# An antibody Fv against the acyl carrier protein of Cyanophora

Target, Cyanophora acyl carrier protein: MSLSEQAILEQDKNIVSNIVQDILCEQISIEKTELNLDLYIYEDLKIDSLDLVEIIKQIEEKFDIKIDDSKILYMNTLEEFIDFTLQTIYMKHGFEYLQNKQF

Starting Fv, with heavy chain (HC) and light chain (LC) each numbered sequentially: VH: QVQLQESGPGLVKPSETLSLTCTVSGYSKNSIFYINWIRQPFGKGLEWMGYIRSSGSTIFNPSLKNRVTISRDTSKNQFSLKLSSVTAADTAVYYCARSVFAGHFAYWGQGTTVTVSS VL: DIQMTQSPSSLSASVGDRVTITCRASQDIVERLNWYQQKPGKAPKLLIYYASFLESGVPSRFSGSGSGTDYTFTISSLQPEDIATYFCQQYLNRPYTFGGGTKLEIK

Predicted structure:
Amino acid sequence: MSLSEQAILEQDKNIVSNIVQDILCEQISIEKTELNLDLYIYEDLKIDSLDLVEIIKQIEEKFDIKIDDSKILYMNTLEEFIDFTLQTIYMKHGFEYLQNKQF
Amino acid sequence: QVQLQESGPGLVKPSETLSLTCTVSGYSKNSIFYINWIRQPFGKGLEWMGYIRSSGSTIFNPSLKNRVTISRDTSKNQFSLKLSSVTAADTAVYYCARSVFAGHFAYWGQGTTVTVSS
Amino acid sequence: DIQMTQSPSSLSASVGDRVTITCRASQDIVERLNWYQQKPGKAPKLLIYYASFLESGVPSRFSGSGSGTDYTFTISSLQPEDIATYFCQQYLNRPYTFGGGTKLEIK
């Protein structure tokens, strides 16, 4: 992977991470300072299935994607969830989408 | 480009603490990344030891039974590994590796050999 | 922990041969699988990520495939410089774990 590709990936991960964290904080009424990427979504943040459905829906609307419910359940940490979301964005819209879109 | 270099003593006595440094260059200061430590006994498989995020938070492999500490120095371009209470089983080549996606080890240092012996 | 079982542990082949190495995970890893090449005295080099995507600069003779628990690494036409040990590694969940490796030799 070239240096410019690495830099784009880092920027895109920042964008997705910030948006996903904002959605999560709003849904479960916590402050963003209480989050870090290593937290376990279910055990540490205590997100239930209803919260997860709503969080996924908001992410899908924000990025114009469809998240595979059966695969996302293998994601345990906040970061695994963010990385899955980023990959889903790339598979649907390509690598340039996040750089070309205002968020 | 990202470059990593491991350094530290090559010989450590049993029961003492192994201490290594990873010097990292070629990254932007606002990047999200991990510095991982991965070790390999001679002729054997690789074992992920843990990481430190660019934010400073750490996660360690539970198999190392809390013997491991990973830290960042004040210069923010050096990362340290400490492994306490070493035995001969800890003799290995030690690598640091940088990732942007968790567990995606695209950039590796050259490795440094640590021998645990009396 | 997710265990990675790699086979064979060693393999001899001739230049030009098709070489296949397999890796099985103890659970579905959702294609979160990397393949590495390690030459003697060197750090591992990432060849393939997400089970099938070639890292930049990796020759097209290298490929990966698989899903769920079963993954395959292939060299379509073995070259002398491909002598190395090859590892699979899962990155679905911590702790990240590696296969035991396959030592590839030219006969």

All structures and effects described here come from computation, not from experiment.

## The HC loops and LC rim

Candidate 1 mutates HC Ile32 to His, HC Phe101 to Leu and LC Val30 to Ile. Together, these substitutions enhance predicted affinity for the target. Leu101 keeps the phenylalanine's packing against target Leu9 and Asp83 but trades Leu86 for Gln87. His32 only grazes target Asn14, where isoleucine packed, and Ile30 moves from target Lys71 and Tyr74 to Asp69. The whole Fv shifts, so no single mutation can take the credit. This becomes the running best.

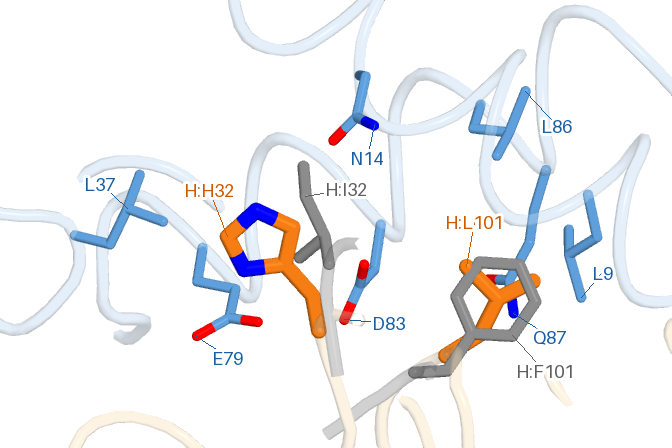
HC Phe101 to Leu and Ile32 to His near target Leu9, Asn14 and Asp83, with old side chains gray, new ones orange and target residues blue. These views use one predicted model apiece and draw its polar contacts as dashes; the text goes by what most predictions agree on, which may be fewer bonds.

Candidate 2 mutates HC Arg98 to Lys, HC Leu101 to Met and LC Tyr50 to Arg. Should these be adopted, the target is expected to be held far more weakly. No reliable pose emerges, so only the old contacts offer clues: Arg98 forms a salt bridge with target Glu10, and Tyr50 lies against target Gln87 and Met91. Lysine keeps the charge but shortens the reach, while arginine puts a charge on an uncharged surface.

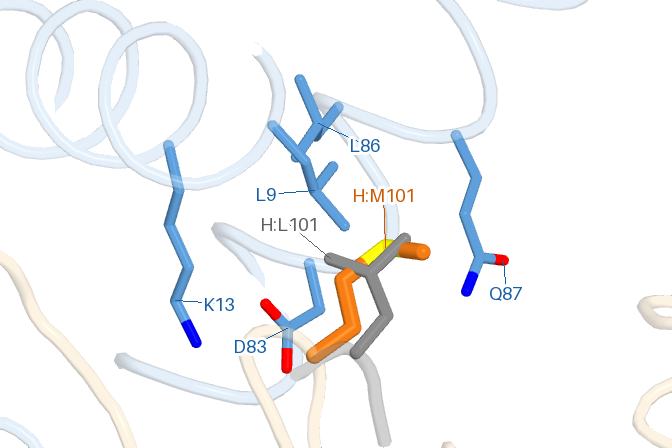
HC Leu101 to Met near target Leu9, Asp83 and Gln87.

When it comes to candidate 3, with HC Tyr51 to Arg, LC Leu92 to Pro and LC Arg94 to Asn, predicted binding stays about where it was. In a shifted pose, Arg51 exchanges a hydrogen bond to target Glu80 for salt bridges with Asp38 and Glu79. Asn94 gives up the arginine's bonds to target Tyr40 and Glu80, and Pro92 leaves target Ile72. Gains and losses may cancel, and the running best stands.

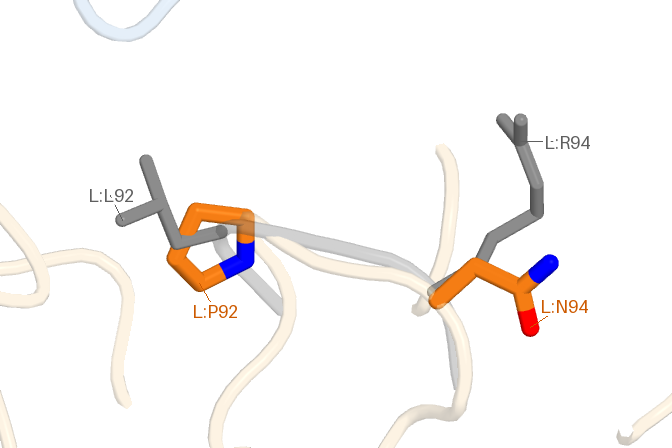
LC Arg94 to Asn and Leu92 to Pro, with the old binder laid onto the new pose and no target residue near enough to draw.

Candidate 4 mutates HC Arg98 to Ser, HC Leu101 to Phe and LC Arg94 to Met. The substitutions greatly reduce predicted affinity, and the complex cannot be placed with confidence. Phe101 was present at the start, and Arg94 was replaceable in candidate 3. Suspicion therefore falls on Ser98, which is short and uncharged and cannot form the salt bridge with target Glu10.

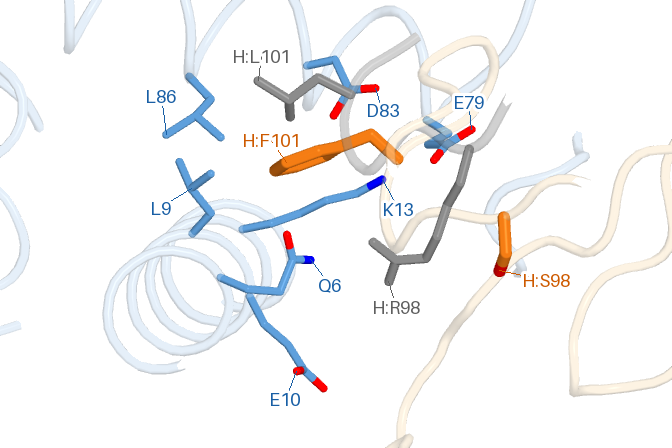
HC Leu101 to Phe and Arg98 to Ser near target Leu9, Glu10 and Asp83.

## The LC against the helix bearing target Gln87

Candidate 5 mutates LC Arg32 to Leu, LC Phe53 to Leu and LC Glu55 to Gln. With these adopted, the target is predicted to be held far more tightly. The local contacts do not explain this: Leu32 loses the arginine's hydrogen bonds to target Phe84 and Thr88, Leu53 packs against target Tyr90 and Met91 as before, and Gln55 makes no lasting contact.

The benefit may come from a shift in pose, which restores the hydrogen bond from HC Tyr34 to target Glu79 and brings LC Asp28 onto target Tyr74 and LC Ile30 onto target Lys71. All three mutations join the running best.

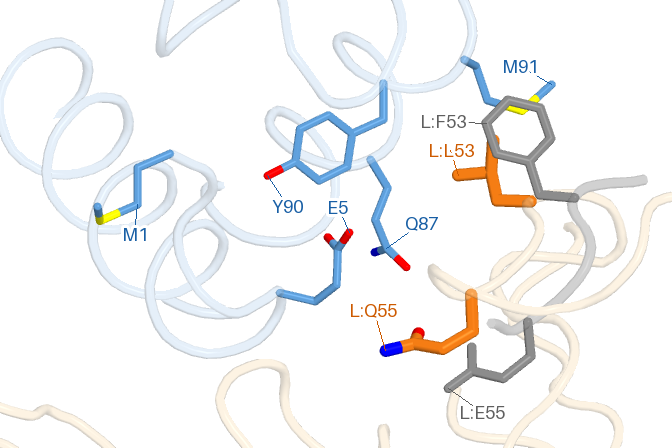
LC Phe53 to Leu and Glu55 to Gln near target Met1, Tyr90 and Met91.

With candidate 6, HC Ser31 to Gly, LC Leu53 to Pro and LC Tyr91 to Arg, modelled binding gets much worse. Neither residue at HC position 31 touches the target steadily. Pro53 keeps target Met91 but loses Tyr90, and Arg91 forfeits the tyrosine's packing and hydrogen bond with target Gln87. Proline also restricts the backbone, which may disturb its loop, and nearby LC Tyr50 loses target Phe84.

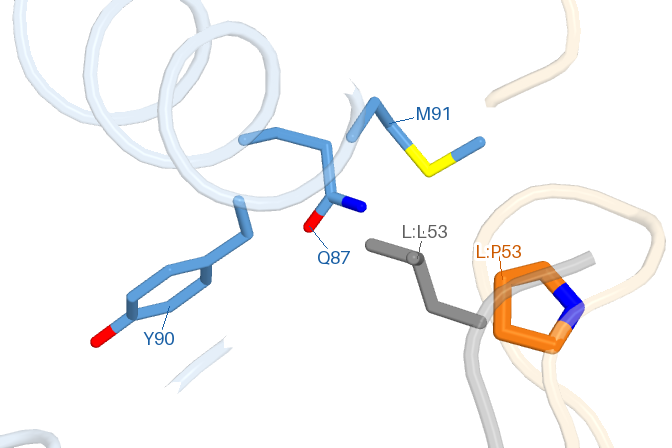
LC Leu53 to Pro near target Gln87, Tyr90 and Met91.

## The acidic patch at target Asp38 and Glu79

Candidate 7 mutates HC Ser31 to Gln, HC Arg53 to Lys and LC Ser52 to Ala. The set is roughly neutral with respect to predicted affinity. Lys53 preserves the salt bridges with target Asp38 and Glu79, suggesting that either positive side chain serves here. Gln31 adds a hydrogen bond to target Asn14 without evident reward, and Ala52, like serine, only brushes target Met91. The mutations are not kept.

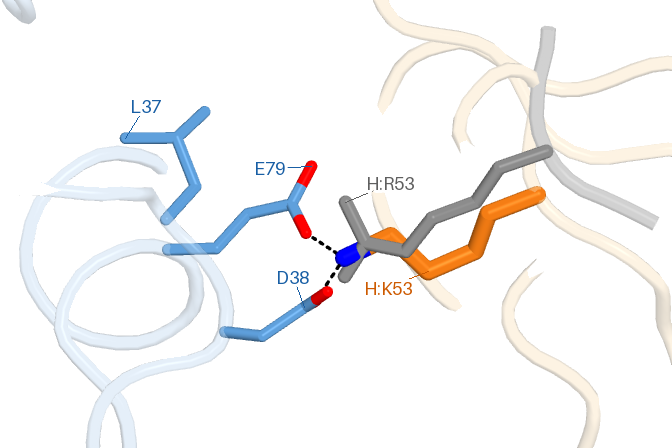
HC Arg53 to Lys near target Leu37, Asp38 and Glu79.

Candidate 8 mutates HC Tyr34 to Ser, HC Ser57 to Arg and LC Ser52 to Thr. Should these be adopted, the target is expected to be held about equally tightly. Ser34 loses the tyrosine's hydrogen bond and packing with target Glu79, while the longer Arg57 settles against target Asp38 and may compensate. Thr52 remains peripheral. The running best is unchanged.

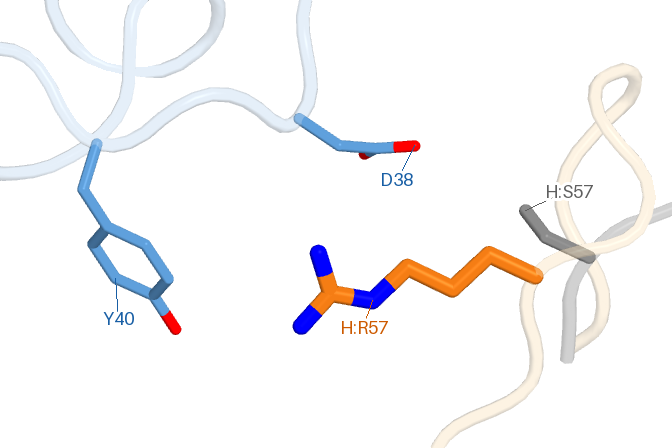
HC Ser57 to Arg near target Asp38 and Tyr40.

## The central HC loop and its LC neighbors

For candidate 9, HC Val100 to Ile, LC Ser56 to Tyr and LC Leu92 to Trp, predicted binding gets worse. Ile100 keeps its backbone hydrogen bond to target Lys13 but no longer packs against that residue or Gln6. Tyr56 reaches target Phe95 but loses the hydrogen bond to Glu5. Trp92 adds target Met75, while LC Asp28 and Ile30 lose target Tyr74. The added bulk seems to displace existing contacts.

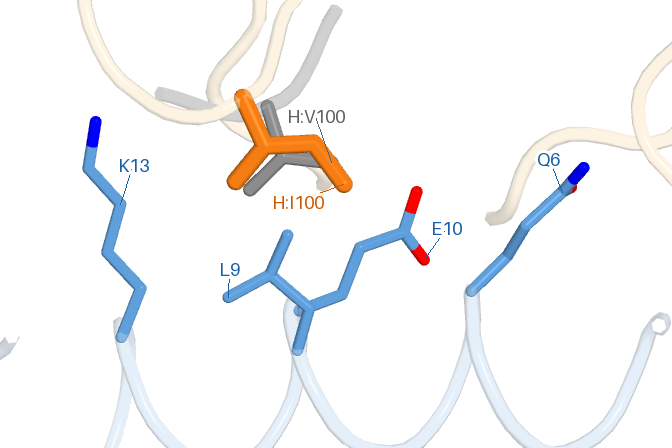
HC Val100 to Ile near target Gln6, Leu9, Glu10 and Lys13.

Candidate 10 mutates HC Leu101 to Lys, LC Glu31 to Tyr and LC Tyr50 to Asn. These substitutions sharply reduce predicted affinity and leave no dependable pose. Each could contribute: Lys101 puts a charge where leucine met target Leu9, Tyr31 cannot form the glutamate's salt bridge with target Lys71, and Asn50 lacks the ring that covered target Phe84, Gln87 and Met91.

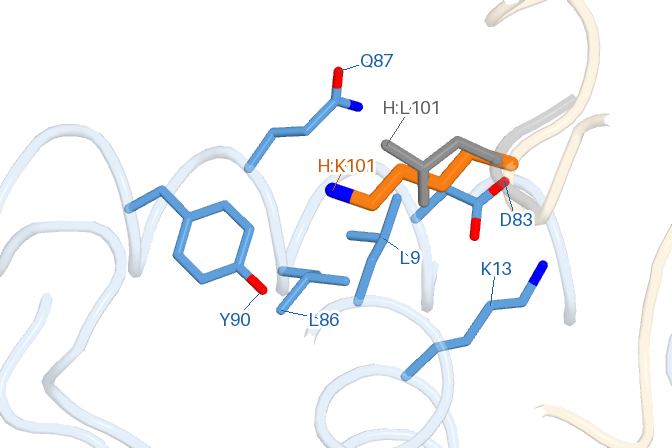
HC Leu101 to Lys, laid onto the earlier design's pose, near target Leu9, Lys13 and Asp83.

Candidate 11 mutates HC Ser31 to His, HC Ala102 to Met and LC Tyr50 to Gln. If they are adopted, the target is predicted to be held much more weakly. His31 merely skims target Asn14. Met102 keeps the backbone hydrogen bond to target Asp83 and adds packing, though against acidic Glu79 and Glu80. Gln50 retains only target Gln87, so losing the nonpolar contacts with Phe84 and Met91 is a plausible cause.

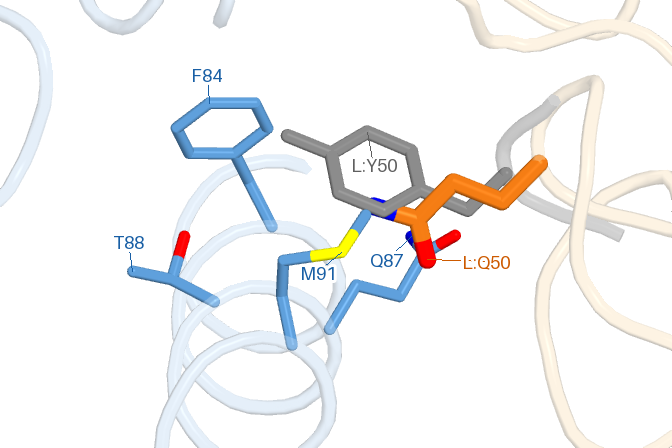
LC Tyr50 to Gln near target Phe84, Gln87 and Met91.

## Contacts flanking target Asp83

When it comes to candidate 12, with HC Tyr34 to His, LC Leu53 to Ile and LC Tyr91 to Phe, computed binding stays roughly level. His34 preserves the hydrogen bond to target Glu79. Ile53 loosens from target Tyr90 and Met91, and Phe91, lacking the hydroxyl, loses target Gln87. New HC contacts with target Leu37 and Asp38 may offset this. Nothing is carried forward.

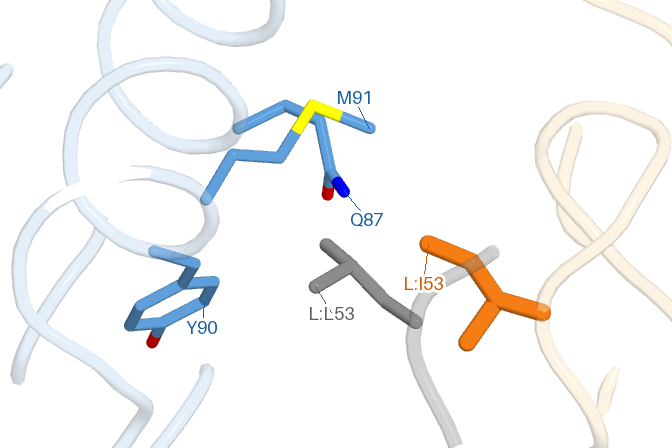
LC Leu53 to Ile near target Gln87, Tyr90 and Met91.

Candidate 13 mutates HC Tyr34 to His, HC Leu101 to Met and LC Leu92 to Tyr. The combination is about neutral for predicted affinity, and the running best stays. His34 again bonds to target Glu79, and Tyr92 extends from target Tyr74 to Met75. Flexible, nonpolar Met101 keeps the leucine's contacts and adds target Leu86. Its tolerance here suggests that candidate 2 suffered from its other mutations.

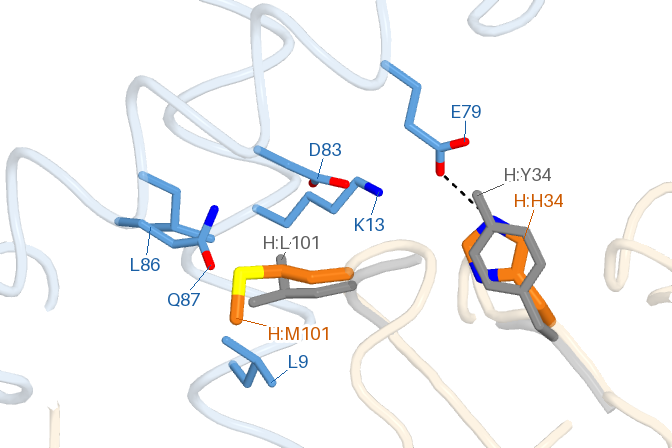
HC Leu101 to Met and Tyr34 to His near target Leu9, Glu79, Asp83 and Leu86.

Candidate 14 mutates HC Tyr34 to Arg, LC Leu53 to Met and LC Ser56 to Lys. Should these be adopted, the modelled hold on the target weakens. Arg34 forms a salt bridge with target Glu79 but also approaches target Lys13, whose like charge may outweigh the gain. Met53 packs as leucine does, while Lys56 loses the hydrogen bond to target Glu5 and forms no salt bridge in return.

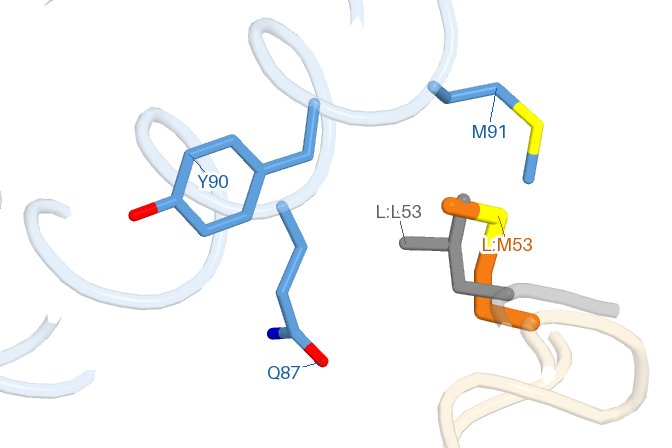
LC Leu53 to Met near target Gln87, Tyr90 and Met91.

## The helix bearing target Glu5 and Glu10

With candidate 15, HC Leu101 to Asp, LC Tyr50 to Phe and LC Ser56 to Asp, predicted binding gets far worse. Phe50 keeps the tyrosine's packing, which points toward the aspartates, although a role for the lost hydroxyl cannot be excluded. Asp101 pairs with target Lys13 but abandons Leu9 and presses against Asp83, and Asp56 sits beside target Glu5. Both probably meet electrostatic repulsion.

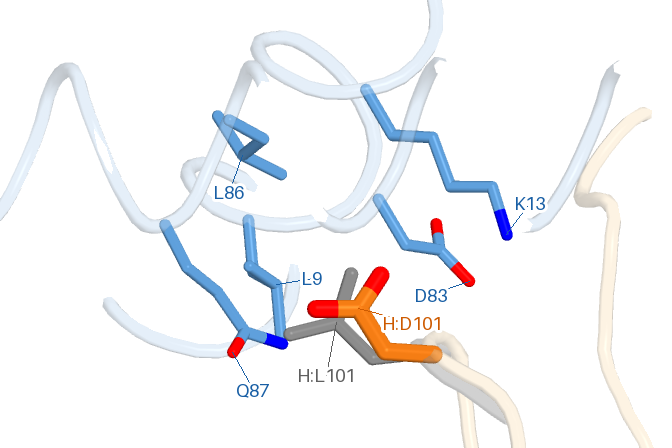
HC Leu101 to Asp near target Leu9, Lys13 and Asp83.

Candidate 16 mutates HC Arg98 to Asn, HC Tyr107 to Ser and LC Leu53 to Asn. The substitutions greatly reduce predicted affinity. Asn98 trades the salt bridge with target Glu10 for a hydrogen bond to Gln6. Ser107 loses the tyrosine's packing and hydrogen bond with target Gln6, and polar Asn53 leaves target Tyr90 and scarcely meets Met91. Both chains give up contacts, so the cost may be shared.

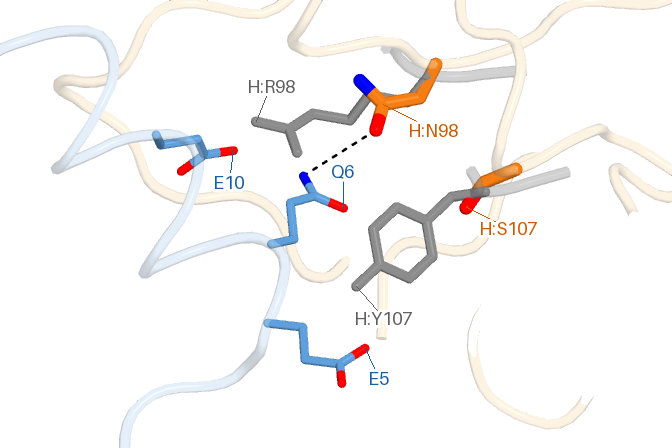
HC Tyr107 to Ser and Arg98 to Asn near target Glu5, Gln6 and Glu10.

## The complete interface

The best design overall is candidate 5, with a confidently modelled interface and far better predicted binding than the start. It carries HC His32 and Leu101, and LC Ile30, Leu32, Leu53 and Gln55.

Final sequence: VH: QVQLQESGPGLVKPSETLSLTCTVSGYSKNSHFYINWIRQPFGKGLEWMGYIRSSGSTIFNPSLKNRVTISRDTSKNQFSLKLSSVTAADTAVYYCARSVLAGHFAYWGQGTTVTVSS VL: DIQMTQSPSSLSASVGDRVTITCRASQDIIELLNWYQQKPGKAPKLLIYYASLLQSGVPSRFSGSGSGTDYTFTISSLQPEDIATYFCQQYLNRPYTFGGGTKLEIK

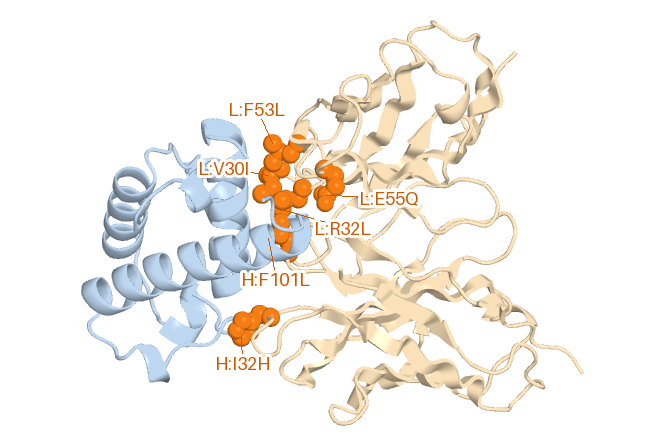
The whole final complex, with the target pale blue, the binder pale orange and side chains that differ from the start as orange spheres.

Because the mutations came in groups, the preference at each position is an inference. On the HC, the predictions favor Arg98 opposite target Glu10, a compact Val100, and nonpolar leucine or methionine at 101 against target Leu9. Target Asp38 and Glu79 suit arginine or lysine at HC position 53, with an uncharged residue at 34, while Tyr107 covers target Gln6.

On the LC, they favor Tyr50 across target Phe84, Gln87 and Met91, with nonpolar Leu53 and an aromatic residue at 91 alongside. Small, neutral Ser56 suits target Glu5, and Glu31 pairs with target Lys71. Every candidate that replaces HC Arg98 or LC Tyr50 fares far worse in the models. The predictions also argue against either charge at HC position 101, arginine near target Lys13, an acid beside target Glu5, and proline or asparagine at LC position 53.